Substitutions in a minibinder against a bacterial CENP-V/GFA domain-containing protein

The starting design is a 91-residue minibinder with this sequence: SKYNRPGNREKFIRDLKSLHRRFLEWRAAQHEKIEKEGKLQGFDEKQKQEAKKAIDKQFDKHFPLRIKKLLLKYFGIDSEVIVDEIIAALQ

Its target is a bacterial CENP-V/GFA domain-containing protein, or possibly one domain of it: MSKQMKLTGRCLCGAVKFVGTANEPKVAACHCDMCRRWSSGPYFEVSCEDVVFDGEDSIAKFRSSDWAERGFCKKCGSNLFYHLFESSELQMAAGLLDDQSELHLSLQVFVDRKPPFYTLANATKTMTAAEVYAAYAQPPE

Here is the predicted structure of the unmutated complex.
């Protein structure tokens, strides 16, 4: 039986706040080119369900591909979330969370796109781009 | 028995054609997604081909399993040889 956690957070200026639910306090790091252009480093994300925003008028969205969009605060520029349209979850930026003390990095994806100038010291599962496509592409029923 | 019902051959052929079409369409869609995302991400050709190969391996792993389920459903047959023959005939 998984332990669900209530998570709260806000953008830098406070205009956008959120409450959401995560099953585990796990952080994933995405090293793909889009995430690095967007975040100036890997995008550290927490998968959240049932996300409710306060200050939705301050949220801007950018459709970064045919299958996903990225949310950010239009007042301060804080990255808020990545949303794969087929998913009911949002990948919330881990840095927004009010309490980060229980979070731990458990996964790195697109490690074959990570530039050589940094390495995360954490021992984690890793996935290349090909492994990500294989894991998340579901063949028809 | 439930495996020798009239019309089971026709139902099997219908479901097999539908399954094959859905797998082909799925594979093509995944390859297109990789090409589009590769342009945005700056993948080189090797990275794009590795990702496409990973999708092709998922096709090769799962399509025979689904054929096996159809053979069991309509005929009670559990034979890898018959699955392989069906795949060869679809080429």
């Amino acid at each position: 039986m998984s332990k669900q956690m209530k998570l709260t957070g806000r953008c830098l200026c406070g205009a956008v706040k959120f409450v959401g639910t995560a099953n585990e306090p796990k952080v994933a790091a995405c090293h793909c080119d889009m995430c690095r252009r967007w975040s100036s480093g890997p995008y550290f994300e927490v998968s959240c369900e049932d996300v409710v925003f306060d200050g939705e008028d301050s949220i801007a969205k950018f459709r970064s591909s045919d299958w996903a969009e990225r949310g950010f605060c239009k007042k301060c520029g804080s990255n808020l979330f990545y949303h794969l349209f087929e998913s009911s979850e949002l990948q919330m930026a881990a840095g927004l969370l009010d309490d980060q003390s229980e979070l731990h990095l458990s996964l790195q994806v697109f490690v074959d796109r990570k530039p050589p100038f940094y390495t995360l010291a954490n021992a984690t599962k890793t996935m290349t781009a090909a492994e990500v496509y294989a894991a998340y592409a579901q063949p028809p029923e | 028995s439930k495996y020798n019902r009239p019309g089971n051959r026709e139902k099997f052929i219908r479901d097999l054609k539908s399954l094959h079409r859905r797998f082909l369409e799925w594979r093509a869609a995944q390859h297109e997604k990789i090409e589009k995302e590769g342009k945005l991400q700056g993948f080189d050709e090797k990275q794009k081909q590795e990702a496409k190969k990973a999708i092709d391996k998922q096709f090769d792993k799962h399509f025979p399993l689904r054929i096996k389920k159809l053979l069991l459903k309509y005929f009670g047959i559990d034979s890898e040889v018959i699955v392989d023959e069906i795949i060869a005939a679809l080429q």

All structures and binding effects here are model predictions, and experiments might show something different.

The binder meets the target with two helices and the loop between them. On helix 1, R22, F23 and W26 lie against the target's proline-rich tail, A137 to E141, while K33, K36 and E37 gather around target W67. Binder Q41 ends that helix beside target C32 to M34, and the following loop reaches target F110 and R113. Helix 2 runs back past target A130 and Y133 to the tail.

The first mutant is I55R, at a helix 2 isoleucine that rests against target Y133. It ranks far worse than the start. The model cannot place this binder with confidence, so there are no new contacts to read. A long, charged side chain is probably hard to accommodate where a hydrophobic one met the aromatic ring.

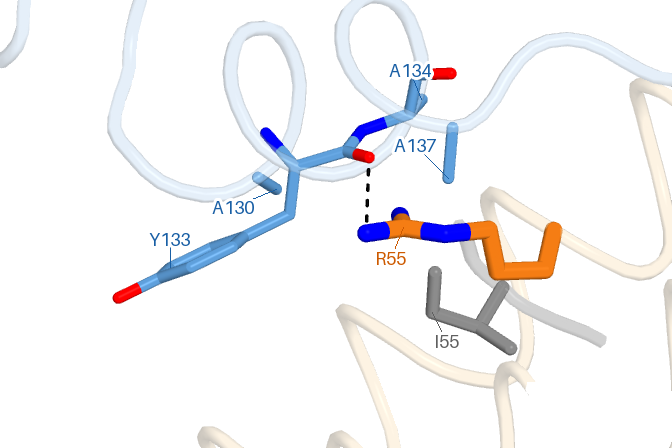
I55R with target A130, Y133, A134 and A137, showing the old side chain in gray, the new one in orange and target residues in blue. The close-ups each come from a single predicted structure, whose polar contacts are dashed; the text counts only contacts that most of the models share.

L40V shortens a helix 1 leucine that only grazes target M34 and S64. The ranking is about the same, and the start remains the running best. Valine sits against target M34, while binder K36 loses contact with target W67, so a small gain and a small loss may cancel.

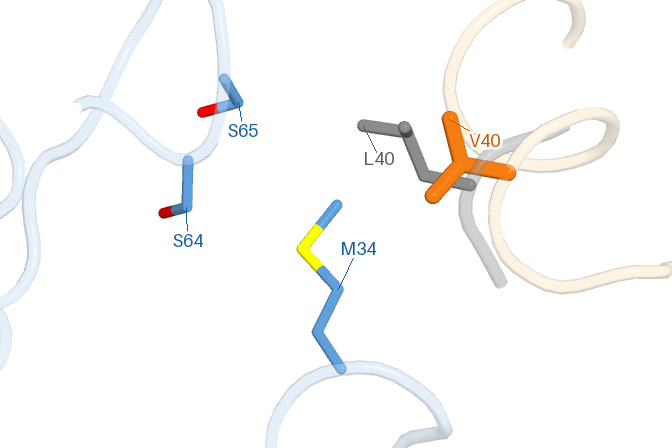
L40V beside target M34, S64 and S65.

On helix 2, H62Y replaces a histidine lying against target P139. The substitution is predicted to stabilize the complex, and this mutant becomes the running best. Tyrosine meets the same proline, although binder R66 loses its hydrogen bond to the backbone of target E141. Proline stacks well on electron-rich aromatic rings, and tyrosine plausibly offers a better face than histidine.

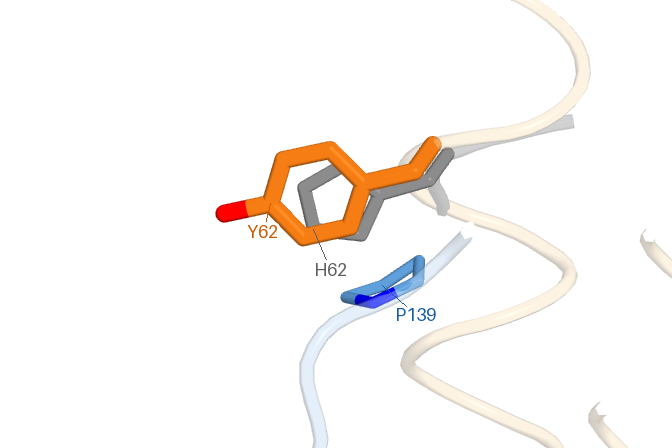
H62Y next to target P139.

F43L changes the loop phenylalanine that contacts target F110, R113, A129 and Y133. The modelled interaction gets much stronger, and the substitution is carried forward with H62Y. Leucine keeps these neighbors except for target Y133, which now touches binder K33 and hydrogen bonds to the backbone of binder G38. Binder E37 switches its hydrogen bond from target Y133 to S65, and binder K36 loses its salt bridge with target D66. The smaller side chain may let the end of helix 1 settle around the target tyrosine.

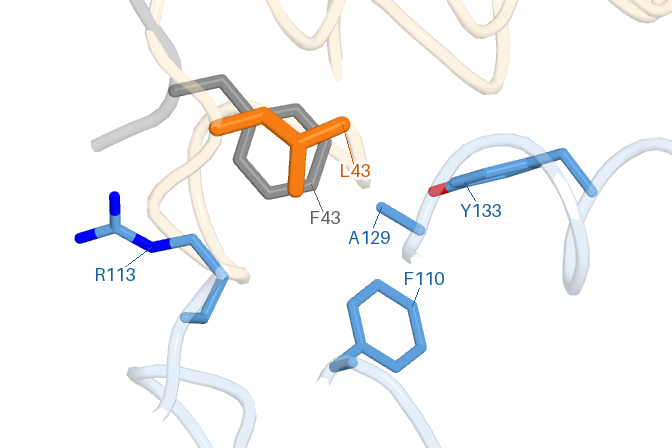
F43L among target F110, R113, A129 and Y133.

Next in the loop, D44T replaces an aspartate with no lasting target contact. By the score, the mutant is roughly level with the running best and is not kept. Threonine only brushes target R113, which suggests that this side chain contributes little to the interface.

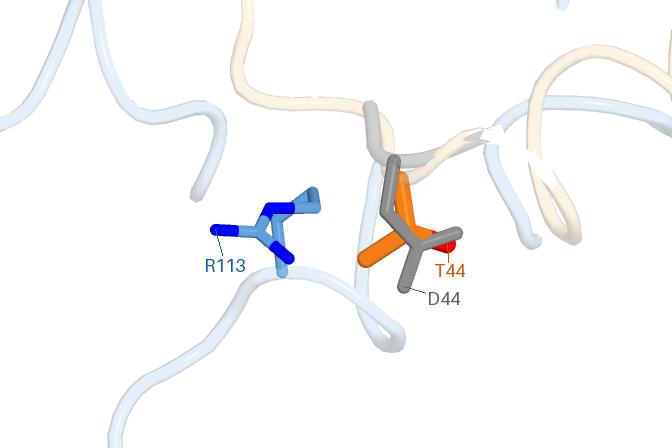
D44T near target R113.

Q41H alters the glutamine that lies against target C32, M34 and F110 and hydrogen bonds to target Y133, with its backbone bonded to that of target D33. By the model, this mutant is less likely to bind. Histidine preserves those hydrogen bonds but loses contact with target M34, and the bond from binder E37 to target S65 disappears. The short, rigid ring may cover this patch less fully.

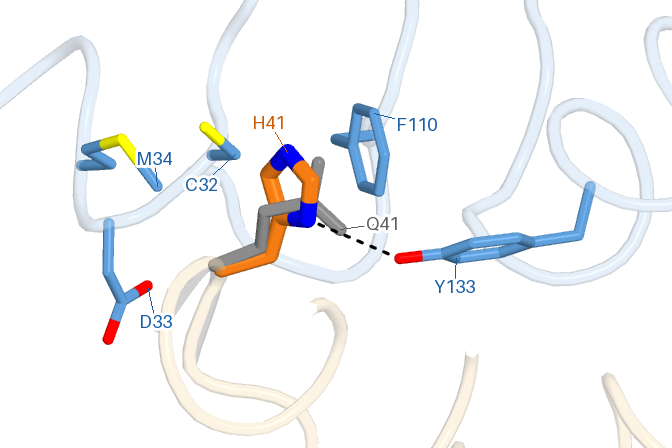
Q41H with target C32, D33, M34, F110 and Y133.

L43I puts an isomer in place of the leucine nestled among target F110, R113 and A129. The result is inferior by the score. Isoleucine touches the same residues, while binder Q47 trades a hydrogen bond to target R113 for one to target D112. With size unchanged, the likely cause is shape, since branching next to the backbone may fit this loop less well.

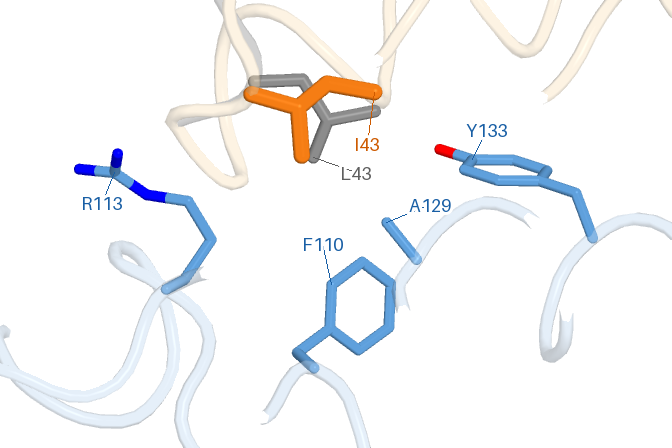
L43I among target F110, R113, A129 and Y133.

E50R reverses the charge of a helix 2 residue that skims target A130. The modelled interaction is essentially unchanged, and glutamate stays. Arginine makes the same marginal contact, so charge seems to matter little at this edge of the interface.

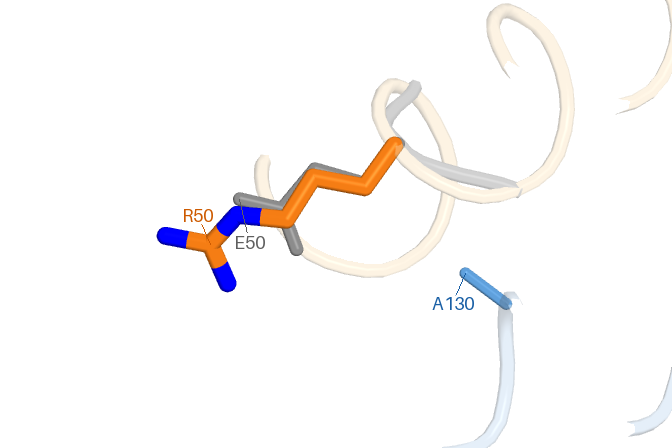
E50R beside target A130.

E37D shortens the helix 1 glutamate that hydrogen bonds to target S65 and leans on target W67. It ranks about even with the running best and is not carried forward. Aspartate maintains both interactions, suggesting that either acidic side chain has enough reach.

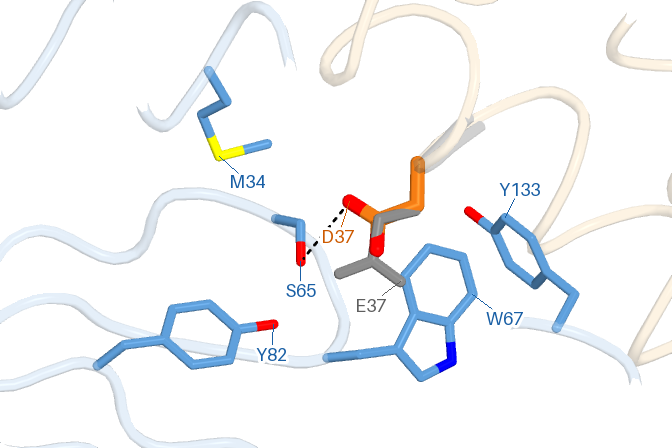
E37D with target M34, S65, W67, Y82 and Y133.

Earlier on helix 1, Q30M replaces a glutamine resting on target A137. Predicted stability hardly moves, and glutamine is retained. Methionine only lightly touches target Y133 and A137, and binder A51 loses contact with that tyrosine. The more hydrophobic side chain apparently finds no snug site here.

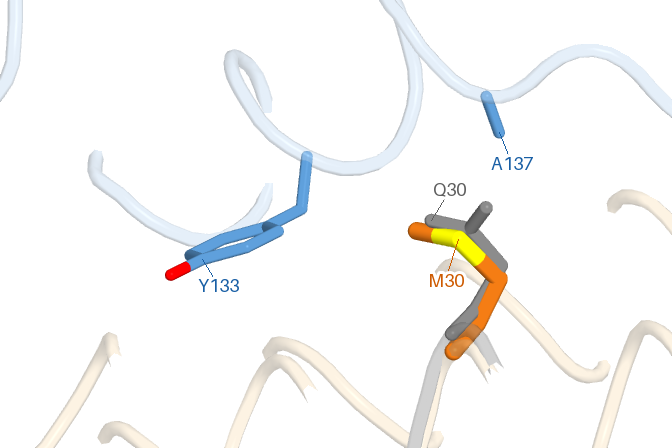
Q30M near target Y133 and A137.

L43N brings a polar amide to the position where leucine contacts target F110, R113 and A129. It is predicted to destabilize the complex greatly. Asparagine makes only glancing contacts, and the hydrogen bonds from binder E37 to target S65 and from binder G38 to target Y133 are lost. Taken with phenylalanine and isoleucine, this points to a site that needs a hydrophobic side chain of leucine's particular size and shape.

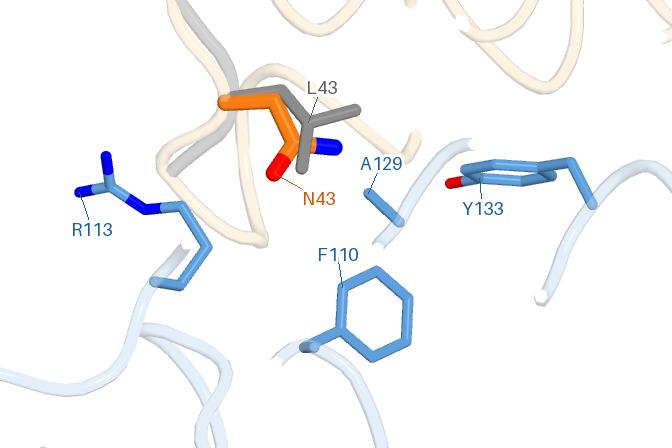
L43N among target F110, R113, A129 and Y133.

G42W adds an indole side chain at the loop glycine, whose backbone hydrogen bonds to target R113. The mutant is far inferior to the running best by the score. Tryptophan keeps that bond and lies against target D33, but the backbone bonds from binder Q41 to target D33 and from binder G38 to target Y133 disappear. Glycine may permit a turn out of helix 1 that a bulky residue distorts.

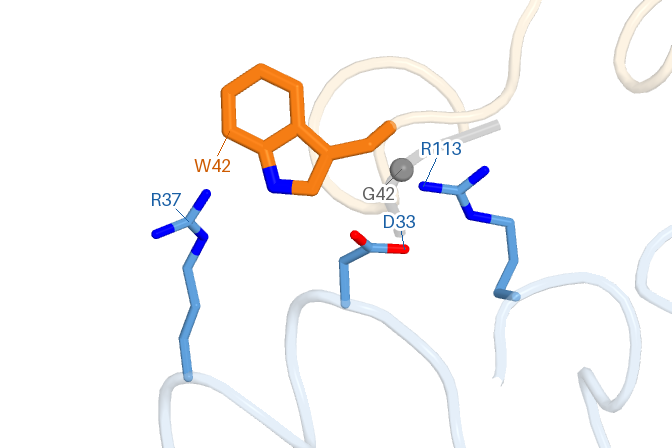
G42W with target D33, R37 and R113.

A51V enlarges a helix 2 alanine that faces target A130 and Y133 at close range. The modelled interaction gets weaker. Valine also reaches target A129, and some contacts form elsewhere, but binder G38 and Q47 lose their hydrogen bonds to target Y133 and R113, respectively. The extra bulk probably shifts the helix enough to disturb the bonds around the loop.

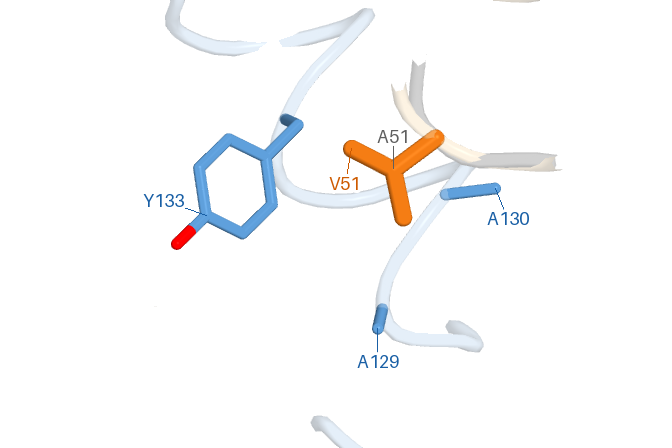
A51V beside target A129, A130 and Y133.

Q41Y places a phenol ring where glutamine meets target C32, D33, M34, F110 and Y133. By the model, binding is about as likely as before, and glutamine stays. Tyrosine retains these neighbors and adds a hydrogen bond to target W67, but binder K33 and K36 lose contact with that tryptophan, perhaps offsetting the gain. Unlike histidine, tyrosine stays against target M34, which may be why it is tolerated.

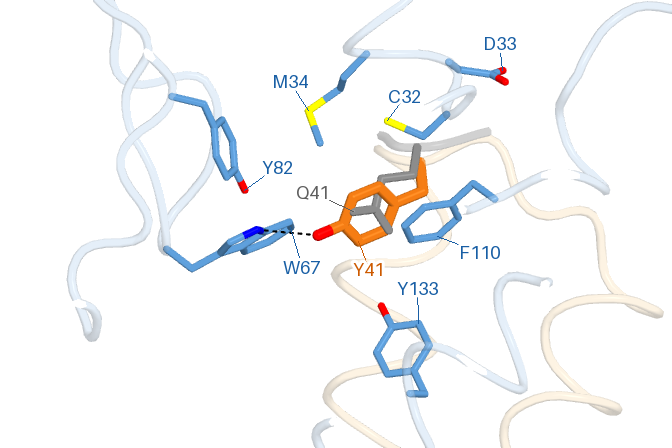
Q41Y with target C32, D33, M34, W67, Y82, F110 and Y133.

R27Q removes a positive charge from helix 1, at a position without persistent target contact. The ranking holds about steady, leaving the running best as it is. Glutamine does not engage the target either, consistent with a position outside the interface.

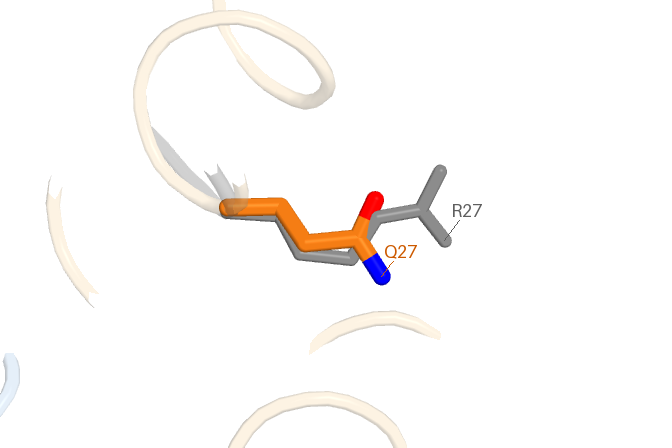
R27Q, with no target residue close enough to be drawn.

G42N tries a small polar residue at the glycine whose backbone bonds to target R113. This is predicted to destabilize the complex. Asparagine keeps that bond and adds one to target D33, yet the backbones of binder Q41 and G38 lose their bonds to target D33 and Y133. Tryptophan causes the same losses, which supports the inference that the turn depends on glycine.

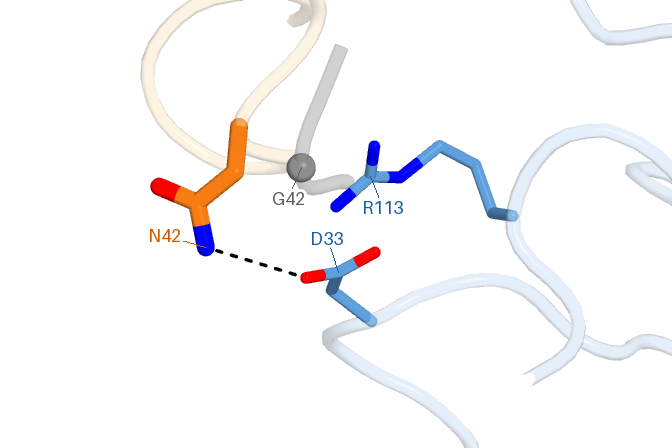
G42N near target D33 and R113.

L40W enlarges the leucine that, in the running best, rests on target M34 and S65. The mutant ranks worse. Tryptophan stays against target M34 and gains a backbone hydrogen bond with it, but gives up target S65. Since valine is tolerated in the starting design, the likely difficulty is fitting a large ring here.

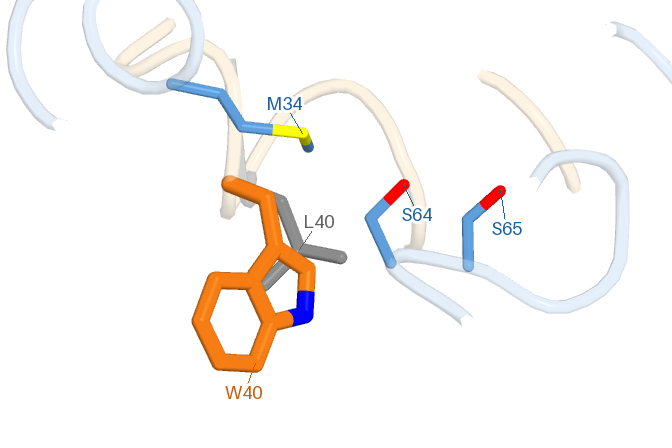
L40W beside target M34, S64 and S65.

Q58L replaces a helix 2 glutamine that touches target A134 and hydrogen bonds to its backbone. The mutant is superior by the score and becomes the running best. Leucine stays against the alanine without the hydrogen bond, and binder W26 loses contact with target A137. A nonpolar side chain may suit this alanine-rich surface better, because an amide must give up its bonds to water to sit there.

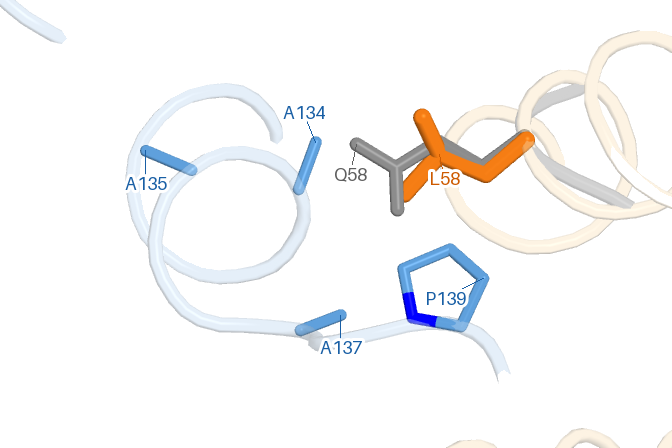
Q58L with target A134, A135, A137 and P139.

The best design overall carries F43L, Q58L and H62Y, ranks far better than the start, and has a confidently predicted interface. Its sequence is: SKYNRPGNREKFIRDLKSLHRRFLEWRAAQHEKIEKEGKLQGLDEKQKQEAKKAIDKLFDKYFPLRIKKLLLKYFGIDSEVIVDEIIAALQ

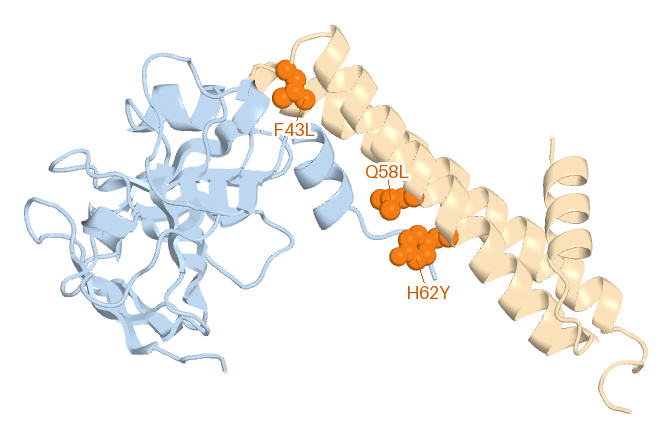
The final complex, with the target in pale blue, the binder in pale orange and the side chains changed by F43L, Q58L and H62Y as orange spheres.

The predictions favor a binder whose loop fits closely against target F110, R113 and A129. Leucine is the best residue tried at binder position 43, and glycine at 42. Binder position 41 takes glutamine or tyrosine, both of which cover target M34, and position 37 takes either acidic residue to reach target S65. Along helix 2, the preferred binder side chains are largely nonpolar: a small alanine at 51, isoleucine rather than arginine at 55, leucine at 58 against target A134, and tyrosine at 62 against target P139. Binder R22, F23, W26 and R66 also hold the target's tail in the model, though no mutant tests them.

The predictions disfavor a polar, aromatic or beta-branched residue at binder position 43, a side chain at 42, histidine at 41, and added bulk at 40 or 51. The substitutions tried at 27, 30, 44 and 50 make little difference. Near the loop, an added contact tends not to pay when it comes at the cost of the backbone hydrogen bonds that the binder makes to target D33 and Y133.